# Designing a minibinder for a GCN5-related N-acetyltransferase from Alteromonadaceae

Target sequence: MYTSFFQSQPKKSAQLKSTERLNNLEQFLHYAKNVLPSIALTKKNAWPIQHDHCFMRVILDNVVGCAWYEVIPSPAYKNLTDEQASAALNLARQIATESVSLHALNQRSKQWRNKQLKLEF

Starting binder: DEEEELLREFDDFDQSAYNSVLEQMRERGFPPEAIRIFIRMMREFLREFLRRRARSDDDDAEDWDLAFSREFRALLKEFKELYRRRFLQ

Computed backbone of the complex, before any changes:
């Protein structure tokens, strides 16, 4: 008696998607907390931001198109969708290679947040 | 300048937010006493926020971004209430 057990797999399982999201998230966090701040140090103030929390802000705001905490529950790293984790990693890589304008991304983030700081009595 | 030294430890947005409010106060002709009160409140806030951040084992950058935003808006609300009570009565 013989048996051949080569199962065809579905395109993606829930476990495979979960592993892919966690991998994208881990790489994004590595960029925001380590890679991008390290590059900023070598730029001698050419970049408008230098610290991990600044990169988290700029990347997540630009992924969601507003102050990120308006649509992503805190803490963000536990609450990104698959698409948001992938987009955050892609944007982090584009910042690292300077294929996007960090100045423009930072300016949009500031504009979205400053809307709520007018002194009105 | 102590507040400028303190502000260097914060995000570019956080610095911009503080300066934007101060500029609005100056442009609208707030009494010098009101501006001094705001600067004192802000200096005390910045000092305490940095001390809490430095002593925390939590190094999650997005939590500190959110915390600063919430607490700065709360400080603005407190200042607005103080200003109405002391300068608009």
């Amino acid at each position: 008696m013989y048996t051949s057990f080569f199962q065809s797999q579905p395109k993606k399982s829930a476990q495979l998607k979960s592993t892919e999201r966690l991998n994208n998230l881990e790489q994004f966090l590595h960029y925001a907390k380590n890679v991008l701040p390290s590059i900023a140090l070598t730029k001698k103030n050419a970049w408008p931001i230098q610290h991990d929390h600044c990169f988290m802000r700029v990347i997540l705001d630009n992924v969601v198109g507003c102050a990120w905490y308006e649509v992503i529950p805190s803490p963000a790293y536990k609450n990104l969708t698959d698409e948001q984790a992938s987009a955050a990693l892609n944007l982090a890589r584009q910042i690292a290679t300077e294929s996007v304008s960090l100045h423009a991304l930072n300016q949009r983030s500031k504009q979205w947040r400053n809307k709520q700081l007018k002194l009105e009595f | 300048d102590e507040e400028e030294e303190l502000l260097r430890e914060f995000d570019d947005f956080d610095q911009s937010a503080y300066n934007s409010v101060l500029e609005q106060m100056r442009e609208r002709g707030f009494p010098p006493e009101a501006i001094r009160i705001f600067i004192r409140m802000m200096r005390e806030f910045l000092r305490e926020f940095l001390r809490r951040r430095a002593r925390s084992d939590d190094d999650d950058a997005e939590d500190w971004d959110l915390a600063f935003s919430r607490e700065f808006r709360a400080l603005l609300k407190e200042f607005k209430e103080l200003y109405r009570r002391r300068f608009l009565q």

Every structure here is computed, and every statement about binding is inferred from those models rather than measured.

## Mutant 1

What does Asp65→Glu, in the binder's fourth helix, do to the starting design?

Prediction: The modelled interface deteriorates. Asp65 hydrogen-bonds to target Trp68 and forms a salt bridge with target Arg113, whereas the mutant cannot be placed reliably. Glutamate keeps the charge, so its extra length may be the problem. The starting design remains the running best.

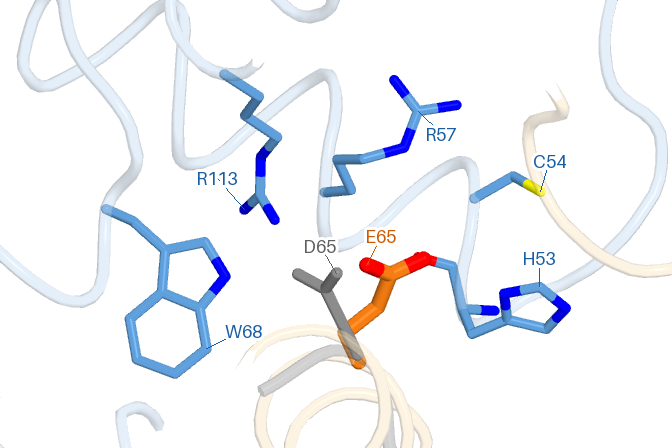
Asp65→Glu near target Trp68 and Arg113, with the old side chain gray, the new one orange and target residues blue. Dashes in these pictures mark polar contacts in a single prediction; the text goes by what most predictions agree on, which may be fewer bonds.

## Mutant 2

How does Lys80→Arg, farther along that helix, compare?

Prediction: Expected affinity is about the same, and the swap is dropped. Lysine lies against target Leu119 and Phe121. Arginine keeps only Phe121, apparently at little cost.

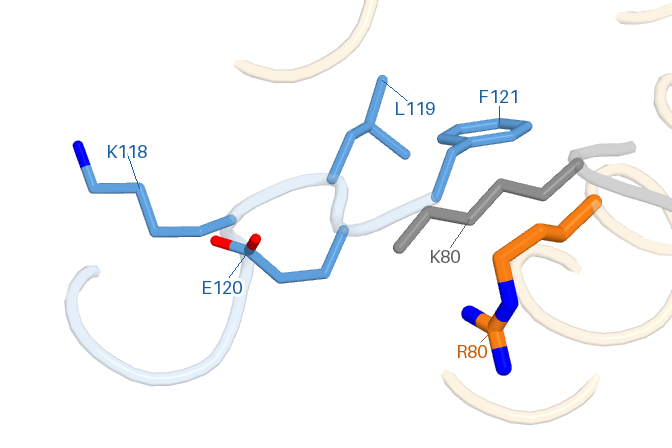
Lys80→Arg beside target Leu119 and Phe121.

## Mutant 3

What follows from combining Asp59→Ser, Asp65→Asn, Ser69→Glu and Lys80→Leu?

Prediction: The modelled interface holds level, so the running best stays. Asn65 rests against target Arg57 but lacks aspartate's bonds, Glu69 gives up serine's hydrogen bond to target Tyr69, and Leu80 keeps only target Leu119. Position 59, in a loop, remains peripheral. Gains elsewhere, including a salt bridge from binder Asp12 to target Arg57, may offset the losses.

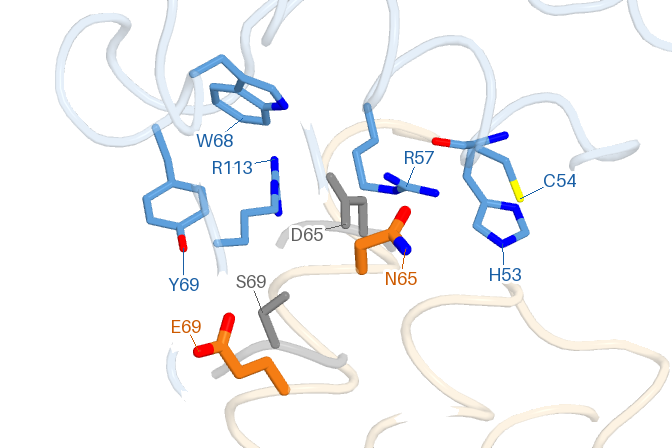
Asp65→Asn and Ser69→Glu near target Arg57, Trp68, Tyr69 and Arg113.

## Mutant 4

What happens with an aromatic swap, Lys80→Tyr?

Prediction: There is no real change in expected affinity, and lysine stays. Tyrosine meets target Phe121 but loses Leu119, while other contacts come and go. Position 80 seems to accept varied long or bulky side chains.

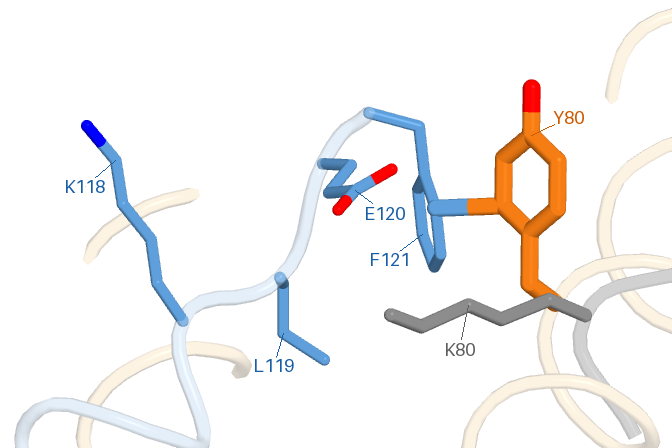
Lys80→Tyr beside target Leu119 and Phe121.

## Mutant 5

What is the effect of Tyr83→Ile, late in the fourth helix?

Prediction: The modelled interface is much as before, and the swap is set aside. Isoleucine touches target Phe121 as tyrosine does, suggesting that a nonpolar surface suffices without a ring.

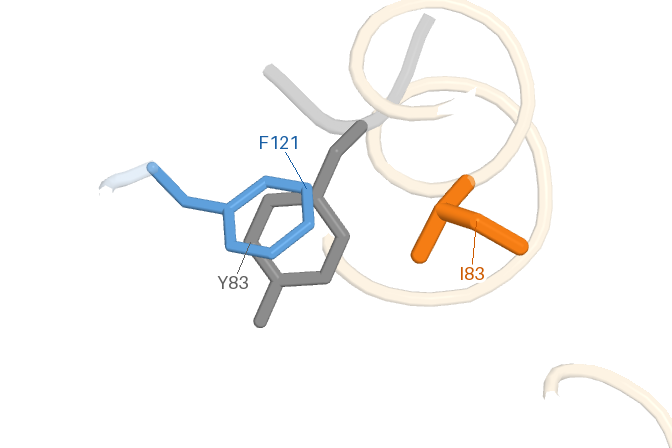
Tyr83→Ile next to target Phe121.

## Mutant 6

How do Phe13→Leu, Ala61→Pro, Asp63→Glu and Arg73→Gln fare together?

Prediction: The modelled interface improves, making this the running best. Leu13, in the second helix, retains phenylalanine's contacts with target Arg57, Lys110 and Arg113. Pro61 sits early in the fourth helix, where proline is readily accommodated, and adds target Lys33 to alanine's contacts with Asp52, His53 and Met56. Glu63 keeps the hydrogen bond to target Ser74 and also reaches Pro75. Gln73 bonds to the backbone of target Gln116, where arginine only grazed the surface. This mutant alone cannot apportion the credit.

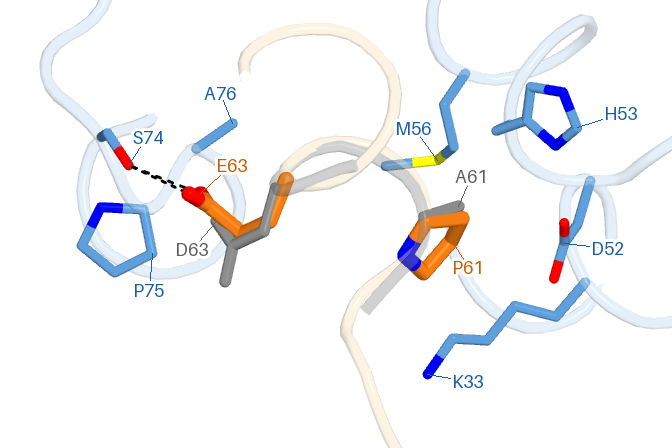
Ala61→Pro and Asp63→Glu near target Lys33, His53, Met56, Ser74 and Pro75.

## Mutant 7

What does Asp65→His do to the new running best?

Prediction: It is expected to reduce affinity sharply and is rejected. Aspartate nestles among target Arg57, Trp68 and Arg113, but with histidine the model finds no dependable binding arrangement. A larger ring with no negative charge probably fits this positive site poorly.

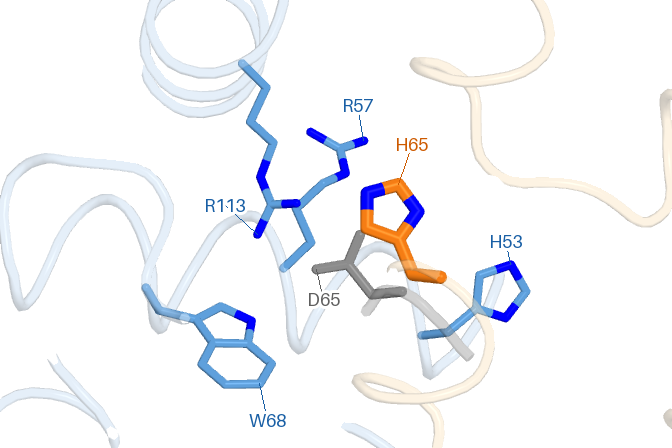
Asp65→His among target Arg57, Trp68 and Arg113.

## Mutant 8

What comes of Ala17→Thr, Ser69→Phe, Gln73→Asn and Leu88→Ser?

Prediction: The modelled interface deteriorates severely, and none is kept. The binder's placement becomes uncertain. Phenylalanine cannot make Ser69's hydrogen bonds to target Tyr69 and Arg113, and asparagine may fall short of target Gln116. Ala17 and Leu88 only brush the target beforehand. Crowding at position 69 is plausible, but no swap is isolated.

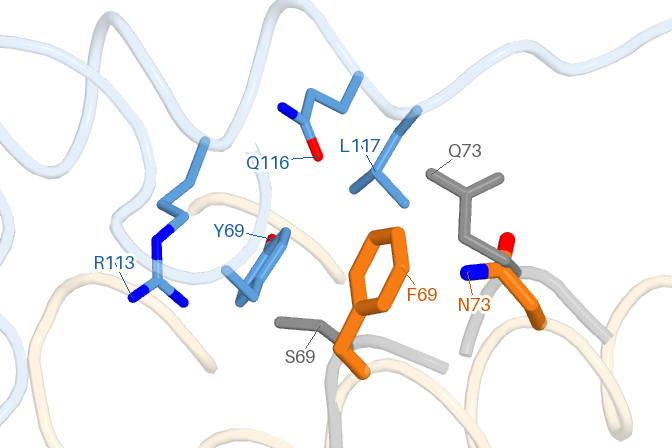
Ser69→Phe and Gln73→Asn near target Tyr69, Arg113 and Gln116.

## Mutant 9

What if Glu63→Asp restores the original residue?

Prediction: The swap is expected to reduce affinity, so glutamate stays. Glu63 bonds to target Ser74 and leans on Pro75, while aspartate now merely skims Ser74. With charge unchanged, reach seems to matter, which suggests that Glu63 contributes to mutant 6's gain.

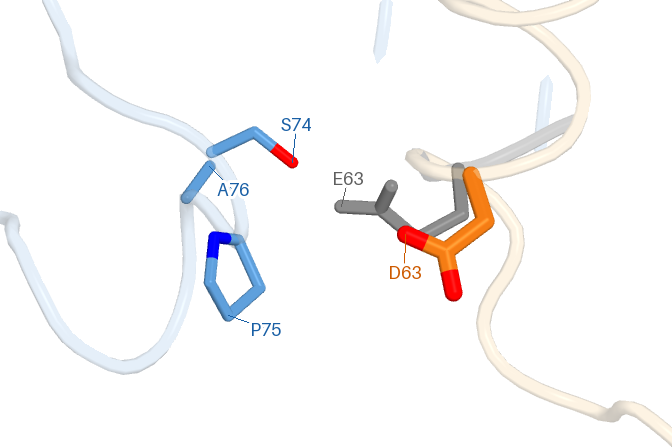
Glu63→Asp beside target Ser74 and Pro75.

## Mutant 10

How does Glu62→Leu, early in the fourth helix, perform?

Prediction: The modelled interface improves greatly, and this becomes the running best. Glutamate lies against target Met56, Trp68 and Ala76 and bonds to the backbone of Tyr77. Leucine gives up that bond and settles among target Met56, Arg57, Leu60 and Trp68. This largely hydrophobic patch probably favors leucine because burying it carries no penalty for stripping water from a charge. Binder Asp11 and Asp65 also gain salt bridges to target Arg57.

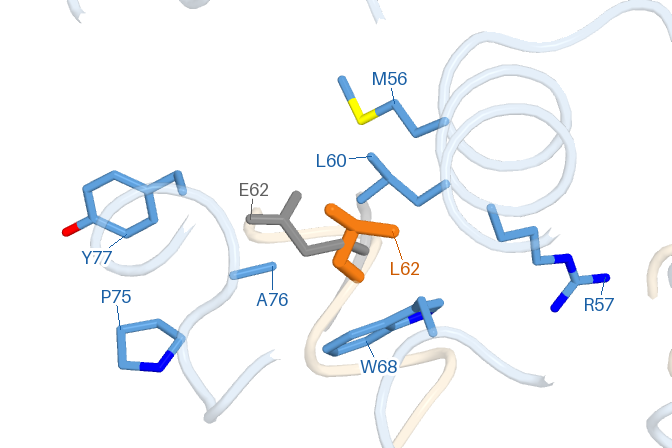
Glu62→Leu among target Met56, Arg57, Leu60 and Trp68.

## Mutant 11

What results from Asp11→Ser, Glu63→Asp, Asp65→Gly and Leu66→Asn?

Prediction: A steep fall in affinity is expected, and the set is discarded. No trustworthy complex emerges. The swaps remove the acids that pair with target Arg57 and Arg113, shorten the side chain reaching target Ser74, and replace the leucine lying on target Trp68 and Tyr69. Glycine may also loosen the helix. Any of these could contribute.

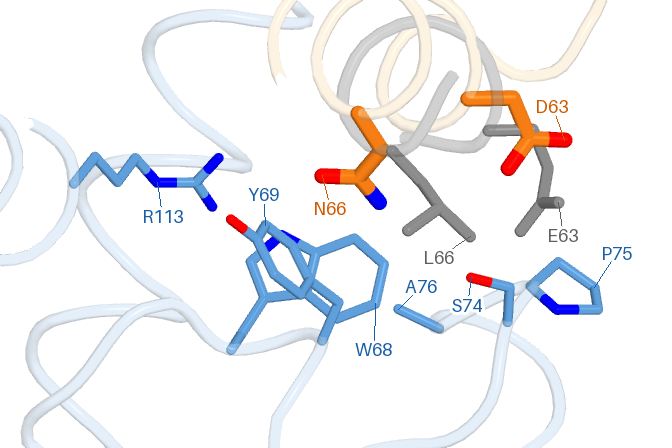
Leu66→Asn and Glu63→Asp near target Trp68, Tyr69, Ser74 and Pro75.

## Mutant 12

How do Ser16→Gly, Ala17→Arg and Ser20→Leu in the second helix fare alongside Phe72→Tyr in the fourth?

Prediction: The modelled interface deteriorates, leaving the running best unchanged. Gly16 loses serine's contact with target Lys110 and its hydrogen bond to Asn114. Arg17 reaches target Leu117 but brings a positive charge close to Arg113. Leu20 and Tyr72 preserve contacts with target Asn114 and Leu117, respectively. The lost bond and the repulsion are likely causes, though neither is tested alone.

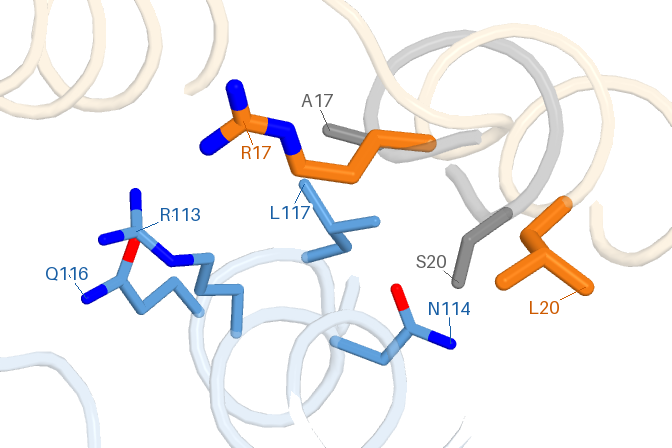
Ala17→Arg and Ser20→Leu near target Arg113, Asn114 and Leu117.

## Mutant 13

What does Phe30→Lys do in the loop after the second helix?

Prediction: Expected affinity scarcely moves, and phenylalanine stays. Its ring touches target Leu119 and Phe121. Lysine loses Leu119 but keeps Phe121 and bonds to its backbone, apparently an even trade.

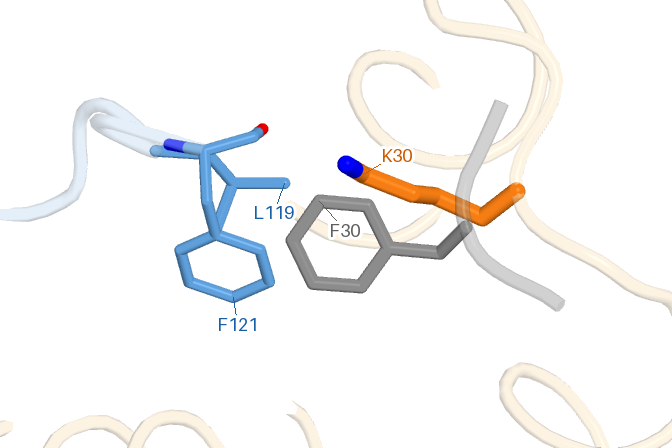
Phe30→Lys beside target Leu119 and Phe121.

## Mutant 14

What is the combined effect of Leu13→Asn, Phe30→Val, Leu62→Arg and Leu66→Ile?

Prediction: They are expected to reduce affinity drastically and are not carried forward. Arg62 makes no lasting contact with the patch that leucine fills. Asn13 loses target Ser109 and Val30 loses target Leu119, while Ile66 still meets target Trp68 and Tyr69. Given mutant 10, a positive charge at position 62, near target Arg57, is the leading suspect, although the swaps are not separated.

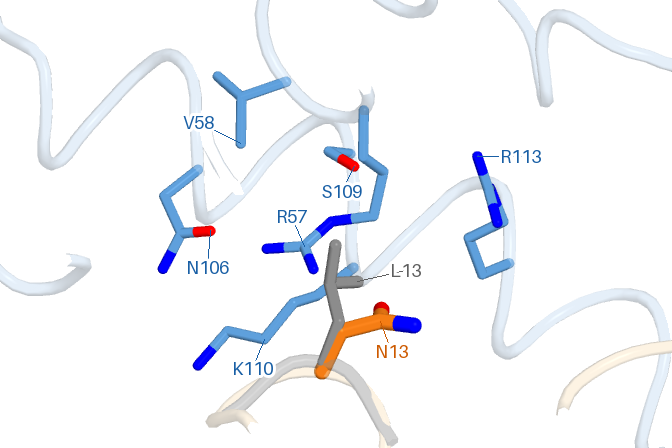
Leu13→Asn near target Arg57, Ser109 and Lys110.

## Mutant 15

How does a small polar swap, Asp65→Ser, compare?

Prediction: The modelled interface deteriorates badly, so aspartate stays. Its salt bridges to target Arg57 and Arg113 and hydrogen bond to Trp68 vanish, and the binder's second helix sheds contacts too. Serine is uncharged and probably too short to engage these residues.

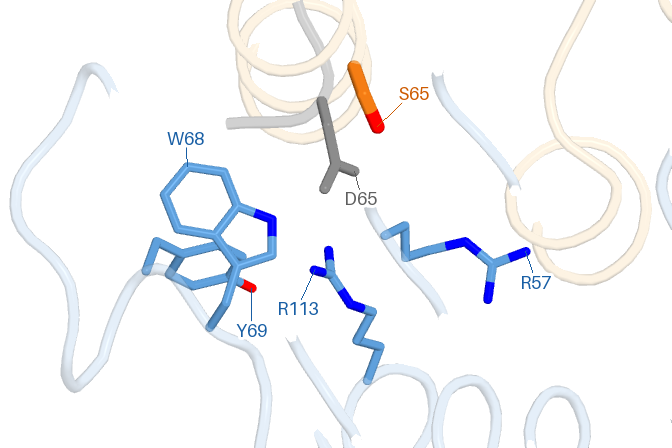
Asp65→Ser among target Arg57, Trp68 and Arg113.

## Mutant 16

And what of Asp65→Phe?

Prediction: A large loss of affinity is expected, and the swap is rejected. The model cannot dock this mutant with confidence. Phenylalanine offers none of aspartate's polar bonds and probably crowds the space between target Arg57, Trp68 and Arg113.

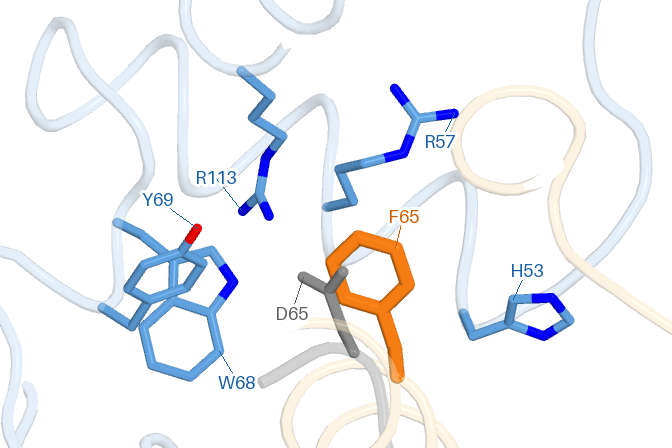
Asp65→Phe among target Arg57, Trp68 and Arg113.

## Mutant 17

What happens with Leu66→Lys, one position along?

Prediction: The swap is expected to enhance affinity and joins the running best. Lysine keeps leucine's contacts with target Trp68 and Tyr69 and adds a hydrogen bond to Ser74. Its hydrocarbon stem can cover the rings while its amino group reaches a polar partner. This seems to outweigh losses elsewhere, including the salt bridge from binder Asp65 to target Arg57.

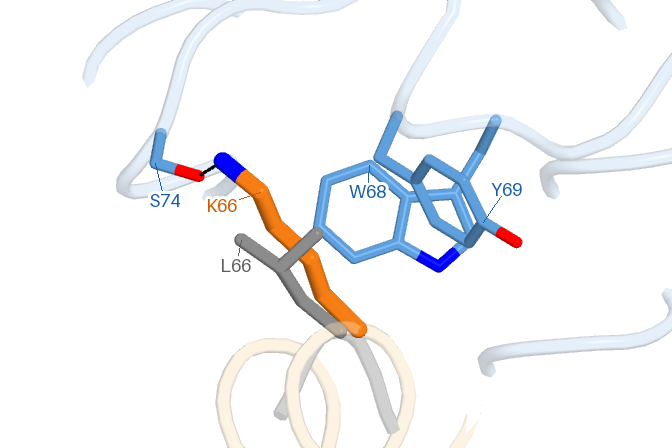
Leu66→Lys beside target Trp68, Tyr69 and Ser74.

## Mutant 18

With Lys66 in place, what does Asp65→Ala do?

Prediction: The modelled interface deteriorates markedly, and aspartate is retained. Alanine keeps no stable hold on target Arg57, Trp68 or Arg113. Hydrogen bonds from binder Asp11, Ser69 and Gln73 also disappear, suggesting that Asp65 helps seat the wider interface.

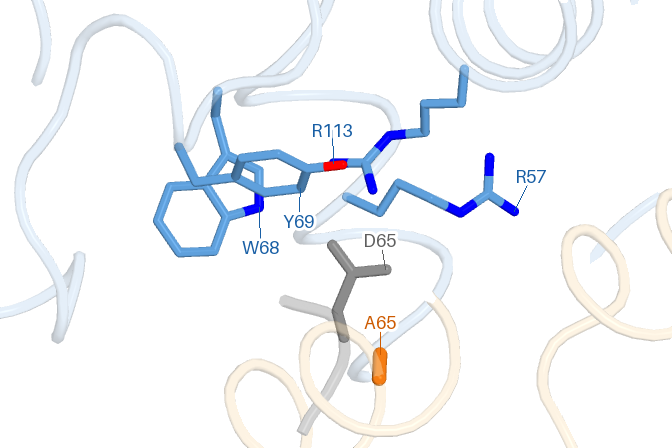
Asp65→Ala among target Arg57, Trp68 and Arg113.

## Mutant 19

What is the effect of Glu9→Ile, in the first helix?

Prediction: Expected affinity is essentially unchanged, and the swap is dropped. Neither residue makes a persistent contact with the target.

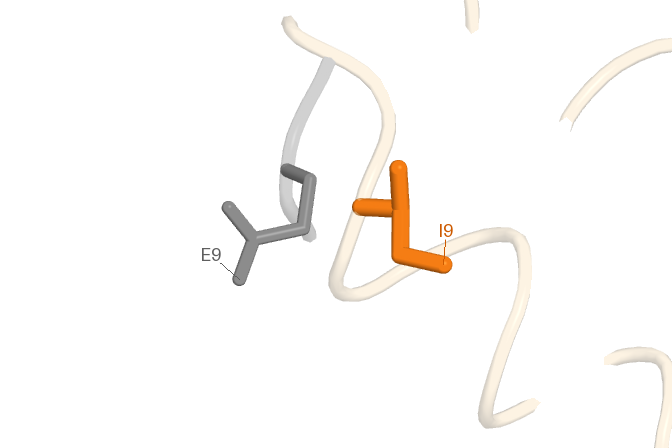
Glu9→Ile, with no target residue near enough to be drawn.

## What the target wants from a binder

The best design overall is mutant 17, carrying Phe13→Leu, Ala61→Pro, Glu62→Leu, Asp63→Glu, Leu66→Lys and Arg73→Gln. Its interface is modelled with confidence and is much improved over the start.

Final binder: DEEEELLREFDDLDQSAYNSVLEQMRERGFPPEAIRIFIRMMREFLREFLRRRARSDDDDPLEWDKAFSREFQALLKEFKELYRRRFLQ

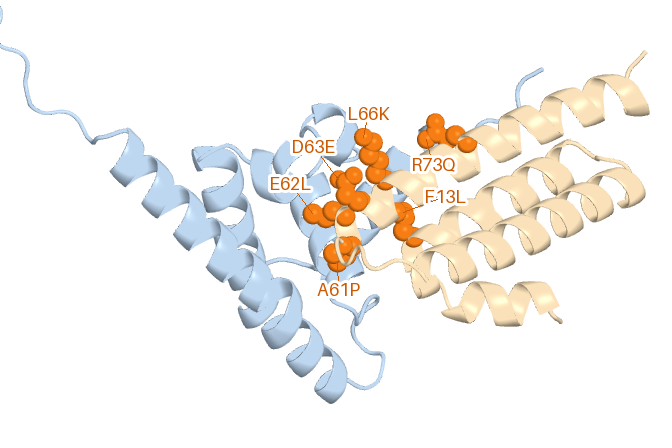
The final complex, with the target pale blue, the binder pale orange and side chains that differ from the start as orange spheres.

The predictions favor aspartate at binder position 65, among target Arg57, Trp68 and Arg113. Glutamate, histidine, serine, phenylalanine and alanine each fare worse. Only the similarly sized asparagine appears tolerated, and only alongside other swaps in the starting design, so shape probably matters as well as charge.

Nearby, they favor leucine at 62 for the target's Met56, Leu60 and Trp68 patch, glutamate at 63 to reach target Ser74 and Pro75, and lysine at 66 to cover target Trp68 and Tyr69 while bonding to Ser74. Leu13, Pro61 and Gln73 are supported only as part of a group.

Binder Asp11 and Asp12 pair with target Arg57 and Lys110, while Ser16 and Ser69 supply hydrogen bonds. Positions 30, 80 and 83, around the target's Leu119 and Phe121 tail, tolerate the single swaps tried without gaining from them.

The models argue against replacing Asp65, shortening Glu63 or putting a charge at 62. Less certainly, they discourage a bulky ring at 69 and a positive charge at 17, close to target Arg113.